# Fitting a nanobody to a helical surface of gacR

The nanobody covered a mostly helical surface of gacR, a Rho GTPase-activating protein from Dictyostelium discoideum, where a tryptophan and neighbouring lysines lay alongside aliphatic and acidic side chains. All structures and outcomes here were computed predictions, and no binding was measured.

Target sequence: MALSTITEREKSDIPMIIDKSIQFLLLEENITQEGIFRVSPNQKQLTDLKNNVNAGYITTLDGIDDAHLISSFVKAFLREMPIPLFTFDLYHSLVDCVINEEKYDCDKIKISNAIVLVLQKLPKPNFLLAKSLISLLWKISTKSSQNKMTTSNLAVTVAPNVLYPKLLDIRSLTNANATIEFIISNFNNIF

Starting nanobody, numbered sequentially rather than by an antibody scheme: EVQLVESGGGVVQPGGSLRLSCAASGFTFRKYWMSWVRQAPGKGPEWVSYIDSKGSQTWYADSVKGRFTISRDNSKNTLYLQMNSLRPEDTALYYCATDKYSTGWKKSSSQGTLVTVSS

Structure prediction before any mutation:
Amino acid sequence: MALSTITEREKSDIPMIIDKSIQFLLLEENITQEGIFRVSPNQKQLTDLKNNVNAGYITTLDGIDDAHLISSFVKAFLREMPIPLFTFDLYHSLVDCVINEEKYDCDKIKISNAIVLVLQKLPKPNFLLAKSLISLLWKISTKSSQNKMTTSNLAVTVAPNVLYPKLLDIRSLTNANATIEFIISNFNNIF
Amino acid sequence: EVQLVESGGGVVQPGGSLRLSCAASGFTFRKYWMSWVRQAPGKGPEWVSYIDSKGSQTWYADSVKGRFTISRDNSKNTLYLQMNSLRPEDTALYYCATDKYSTGWKKSSSQGTLVTVSS
């Protein structure tokens, strides 16, 4: 189901279950967990959670305190959207800002400003979800001494779910990882 | 309901100092990161500073580093911004925000506190 369809039905800025998932993950005990967003949960628990959410049996996360389950659920939700978070239309524009850094004199502020202009073209639900997700990932990275999740580590596990072209090529994953890593590292300049 | 009430703004000459306060209620303040945001006349919002839930780590926009200090007192549910060496370009409406709302669900309808730096 398209992101805008969900947000229109709910009268919300982003899907409520994802908003609640991000709020849960922002708590201190969760952002400091070792391997957050990388460690796999029990696969049956993840499948059951996805099925119960899709069936409408679960509208809150009450009683769930497993950060690895919730972070994996967020990644699964993002991957299973029919159009990726950053959209197919903006994939090349966004990646080009980071990969062709010499165009911007290798200046991260100039690169960040170029990314801002590209992100302005996102549909509103996509932009708000991206802001919320990247804010969470940046905050996790500030606790990397405890959780062992650097911006690079987070990009590797998250980028494949949010930034990919309609037709994959051999560089798609590397380019997406580099782009998401830059966006996380420069969250305060971009959002 | 979350309420954030800013105070401490005023008119000051360049080079002067001000201390802003943000009184928080309606949520468990100590659990959430807090931020200061400013909006100059005719411009969009600009992030100024973040502080984590415990007050152990802080972050600043390049334009204010070395001049502004964010702090919090979790026992008083209060956030602060110490602004030193103020410049005319710091003139803006300042407001605080909480990451309790992880999206564009809003920061509370706080009015902010106006800082005017003029010679």

In the starting model, binder Trp33, Tyr50 and Trp59 gathered around target Trp138. Binder Asp52 and Asp99 formed salt bridges with target Lys143 and Lys139, respectively, while binder Ser102 and Thr103, in the CDR3 loop, reached target Asp19 and Ile14.

## Around target Trp138

Upon the edits Y50W and Q57E, the complex was predicted to form more readily than with the starting design. Binder Tyr50 had rested against target Trp138. The larger Trp50 kept that contact, reached target Lys139 and hydrogen-bonded to target Asn188.

Binder Gln57 had hydrogen-bonded to target Lys143 and the backbone of target Thr142, whereas the negatively charged Glu57 formed a salt bridge with that lysine. Either edit could have contributed, and both were carried forward in the running best.

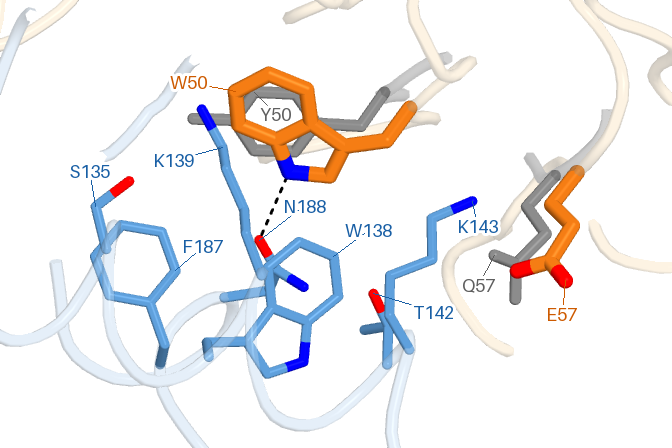
Y50W and Q57E, with old side chains in gray, new ones in orange and target residues, including Trp138, Lys143 and Asn188, in blue. Here and below, any dashes link polar atoms that lie close in one sampled model; the description keeps to bonds found in a majority of the models.

The way I read the prediction, W50F was a large loss for binding. The mutant could not be placed reliably on the target. Phenylalanine is smaller than tryptophan and lacks its ring NH, so it probably could not span target Trp138 and Lys139 or replace the hydrogen bond to target Asn188. The binder kept Trp50.

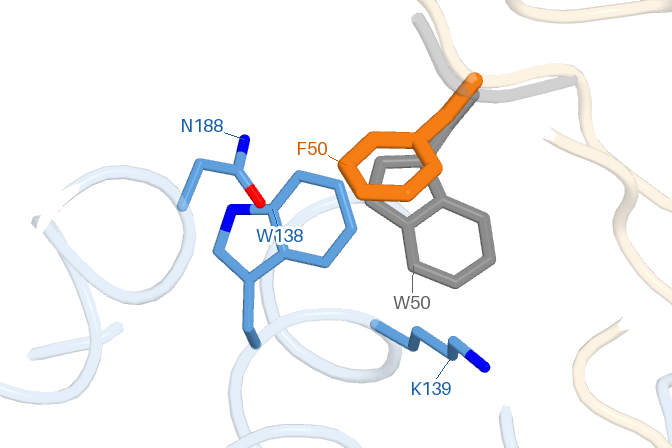
W50F beside target Trp138, Lys139 and Asn188.

## The aromatic cluster and the CDR3 loop

In summary, W33E with T103W was a large predicted setback, and neither edit was kept. Binder Trp33 had lain against target Ile31, Trp138 and Lys139, and binder Thr103 against target Ile14, but the mutant had no dependable binding arrangement. Glutamate may have put a charge where nonpolar surface was needed, or the new tryptophan may have crowded the loop.

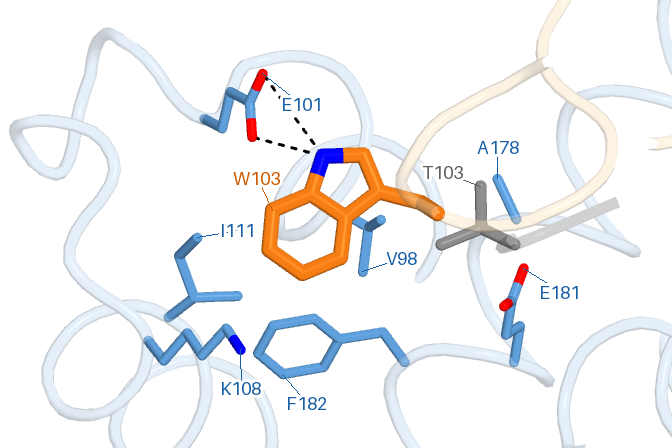
T103W, with the old binder laid onto the new pose, near target Val98, Ile111 and Phe182.

According to the prediction, K100Y with T103L made the binder better at holding the target. Binder position 100 only grazed target Gln23, as either lysine or tyrosine. At binder position 103, threonine's contact with target Ile14 gave way to leucine's with target Leu128.

That hydrophobic pairing was a plausible source of the gain, although no mutant isolated it. Binder Asp99 stopped packing against target Lys139, and binder Ser102 lost a backbone hydrogen bond to target Ser132. Both edits joined the running best.

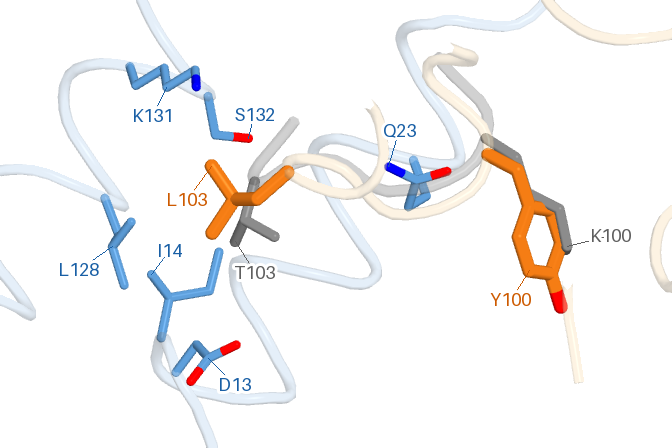
K100Y and T103L among target Ile14, Gln23 and Leu128.

## Beside target Trp138 and Thr142

Upon W59L, the modelled complex formed far less readily. Binder Trp59 had covered target Trp138 and Thr142, and with leucine there, no trustworthy placement emerged. A branched side chain, although hydrophobic, was apparently a poor substitute for a flat ring. The edit was dropped.

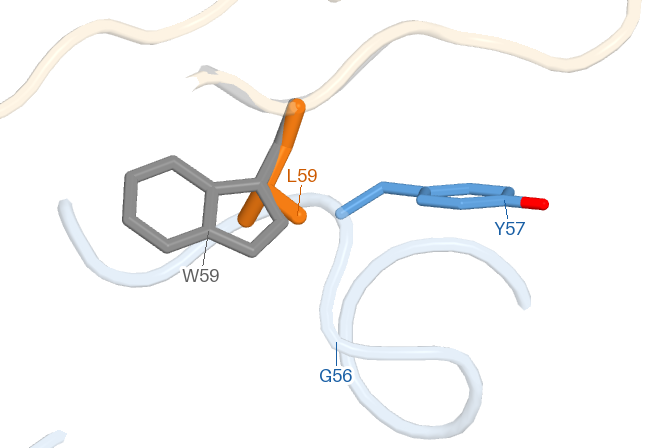
W59L, with the old binder laid onto the new pose, near target Gly56 and Tyr57.

As I saw it, W59K was a heavy loss for predicted binding, and it too was discarded. The binder's position was again uncertain. Lysine removed the ring that had met target Trp138 and Thr142, and may also have brought an unwelcome positive charge toward target Lys143.

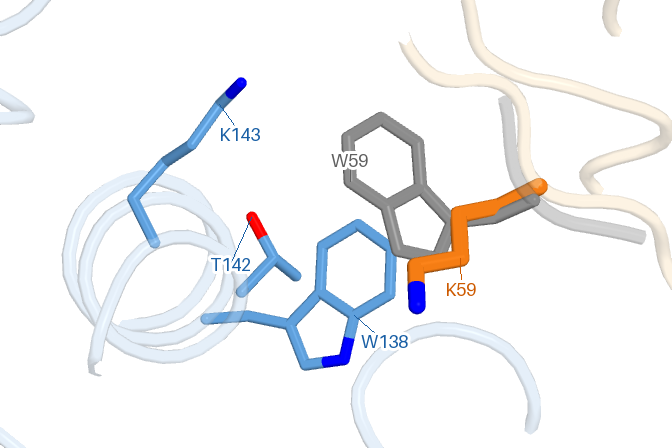
W59K beside target Trp138, Thr142 and Lys143.

## From target Leu128 to Lys139

The computed verdict on W33M with L103T was a major setback, leaving the running best unchanged. Binder Trp33 had touched target Ile31, Trp138, Lys139 and Lys143, and binder Leu103 had met target Leu128. The mutant's model was too uncertain to assign contacts. Both edits reduced nonpolar surface, so either could have been responsible.

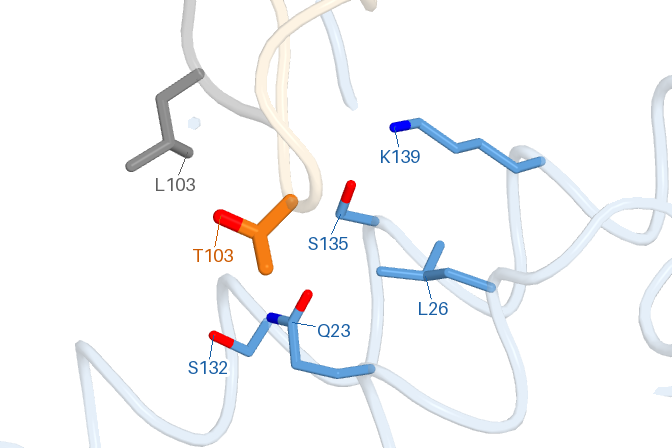
L103T, with the old binder laid onto the new pose, near target Gln23, Leu26 and Ser132.

According to the prediction, D99E with L103T made the binder much worse at holding the target. Binder Glu99 preserved the salt bridge to target Lys139, while binder Thr103 touched target Ile14 and Leu128 and made a backbone hydrogen bond to target Asp19.

However, binder Ser102 lost its hydrogen bond to that aspartate, and binder Trp33 left target Lys143. The longer acid may have shifted the loop, but the contacts did not clearly explain so large a drop. Neither edit was retained.

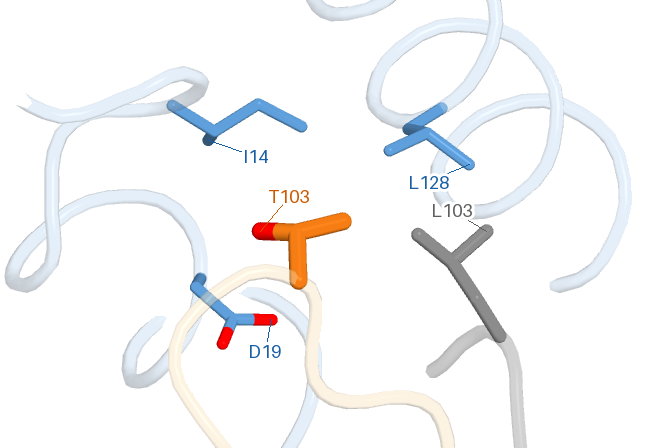
L103T, with the old binder laid onto the new pose, near target Ile14, Asp19 and Leu128.

Upon W50S with L103T, the complex was expected to form far less readily, and the running best stood. Binder Ser50 scarcely reached target Trp138 and Asn188, and binder Glu57 lost its salt bridge. Since binder Thr103 still met target Leu128, the missing ring at position 50 seemed the likelier cause, though the paired edits left this unproven.

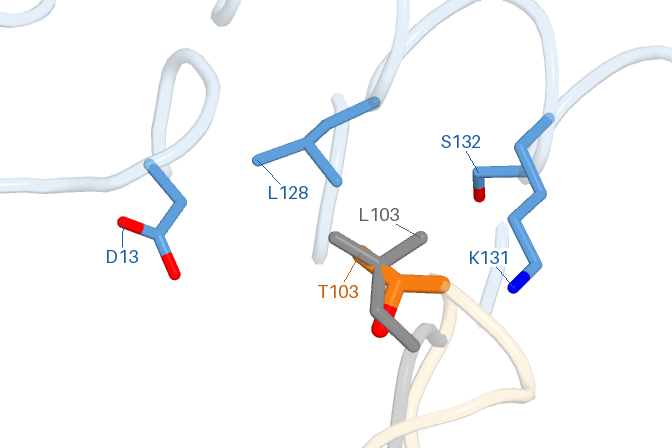
L103T among target Asp13, Leu128, Lys131 and Ser132.

## The Trp138 patch and the polar rim

To my eye, W59F was a gain for predicted binding, and it entered the running best. Binder Phe59 lay against target Trp138 and Thr142, as tryptophan had. Elsewhere, binder Asp99 gained contact with target Leu26, while binder Trp33 and Glu57 lost their packing and salt bridge, respectively, with target Lys143.

These shifts offered no obvious explanation. Taken with the leucine and lysine mutants, the result suggested that the site favored an aromatic ring and accommodated a compact one more comfortably.

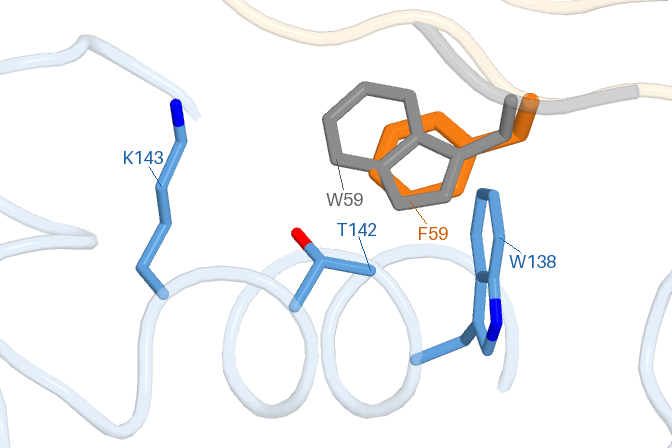
W59F beside target Trp138, Thr142 and Lys143.

In sum, Y100H with W105E was a roughly neutral change in the prediction, and was not carried forward. Binder His100 skimmed target Gln23, as tyrosine had. Binder Trp105 had only brushed target Lys131, whereas Glu105 formed a salt bridge with target Lys20. Charge pairs at the edge of an interface often barely repay the cost of shedding water, which may have applied here.

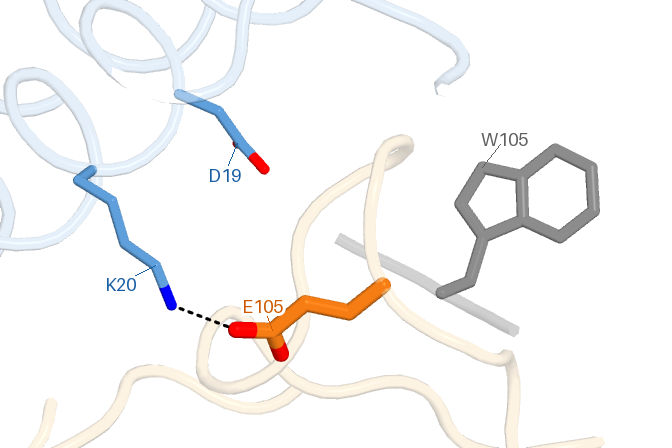
W105E, with the old binder laid onto the new pose, near target Asp19 and Lys20.

According to the model, W33F made the binder far worse at holding the target, so tryptophan stayed. Binder Phe33 retained contact with target Lys139 but lost target Ile31 and Trp138. Farther away, binder Trp47 left target Asn188 and binder Leu103 left target Leu128, and new contacts elsewhere evidently did not compensate. Unlike position 59, this position seemed to need the full reach of the indole ring.

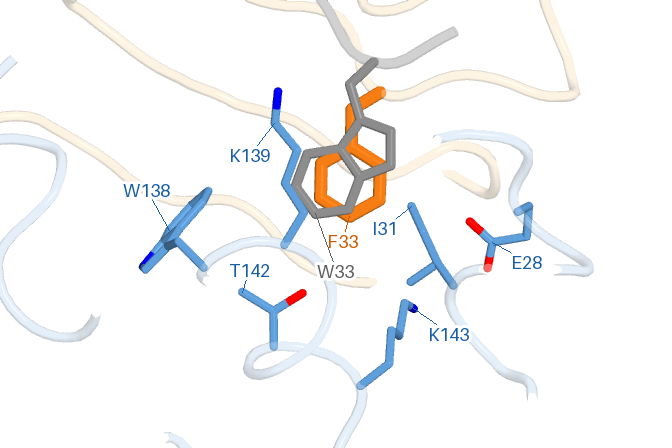
W33F among target Ile31, Trp138 and Lys139.

Upon E57Q, the predicted complex formed about as readily, and the running best kept glutamate. Binder Glu57 had by then made only marginal contact with target Thr142 and Lys143. Glutamine restored hydrogen bonds to them without a clear benefit. This tolerance suggested that Y50W had driven the first mutant's gain, although the surrounding sequence had since changed.

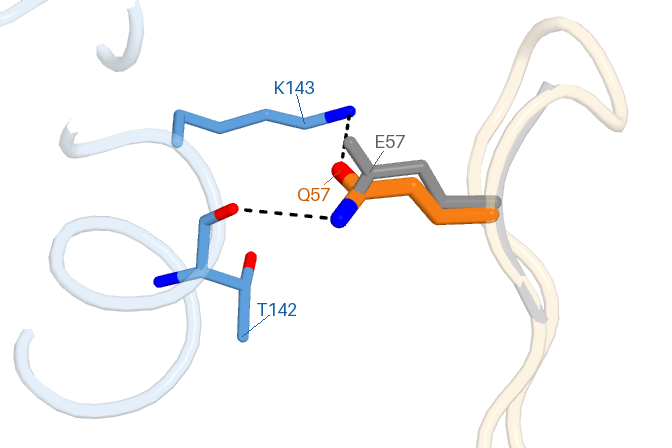
E57Q beside target Thr142 and Lys143.

The way I saw it, W33Q with W50M was a severe loss for modelled binding, and neither edit was adopted. Between them, the binder's tryptophans at these positions had engaged target Ile31, Trp138, Lys139 and Asn188. No credible complex emerged without them, presumably because flexible chains could not replace their broad, rigid faces.

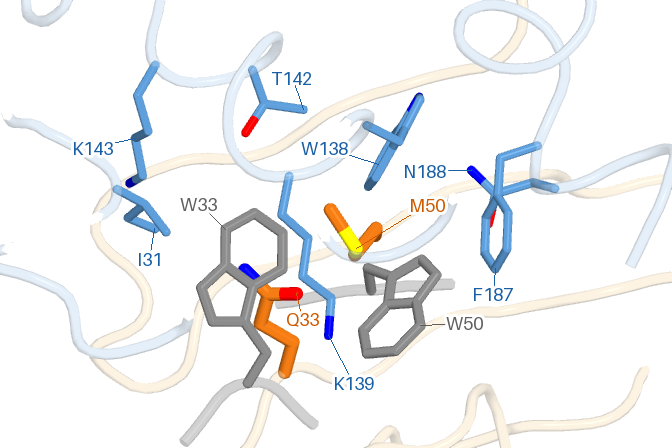
W33Q and W50M among target Ile31, Trp138, Lys139 and Asn188.

## The whole interface

The best design overall carried Y50W, Q57E, W59F, K100Y and T103L. It was predicted to bind far better than the start, with moderate confidence in its modelled interface.

Final sequence: EVQLVESGGGVVQPGGSLRLSCAASGFTFRKYWMSWVRQAPGKGPEWVSWIDSKGSETFYADSVKGRFTISRDNSKNTLYLQMNSLRPEDTALYYCATDYYSLGWKKSSSQGTLVTVSS

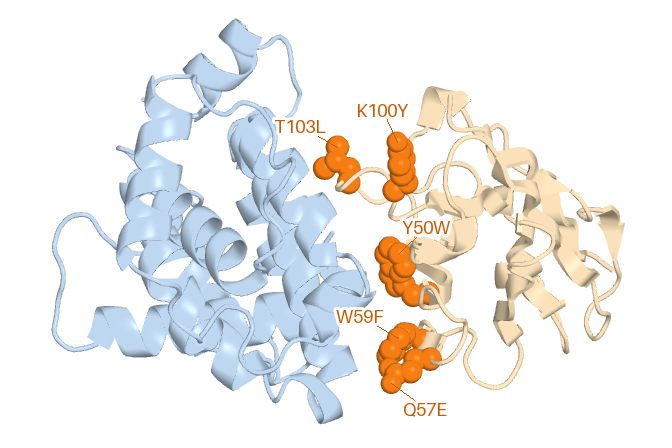
The final complex, with the target in pale blue, the binder in pale orange and side chains that differ from the start as orange spheres.

The predictions favored an aromatic cluster around target Trp138, with tryptophan at binder positions 33 and 50 and phenylalanine at 59. They also favored leucine at binder position 103, facing target Leu128, though that evidence came only from paired edits. The best design retained binder Asp52 and Asp99 opposite target Lys143 and Lys139, and binder Ser102 opposite target Asp19, but none was tested alone.

Binder positions 57, 100 and 105 appeared more tolerant, and added polar contacts at 57 and 105 brought no clear predicted gain. The changes to avoid, by these predictions, were smaller side chains at binder positions 33 and 50, even aromatic ones, and loss of the ring at 59.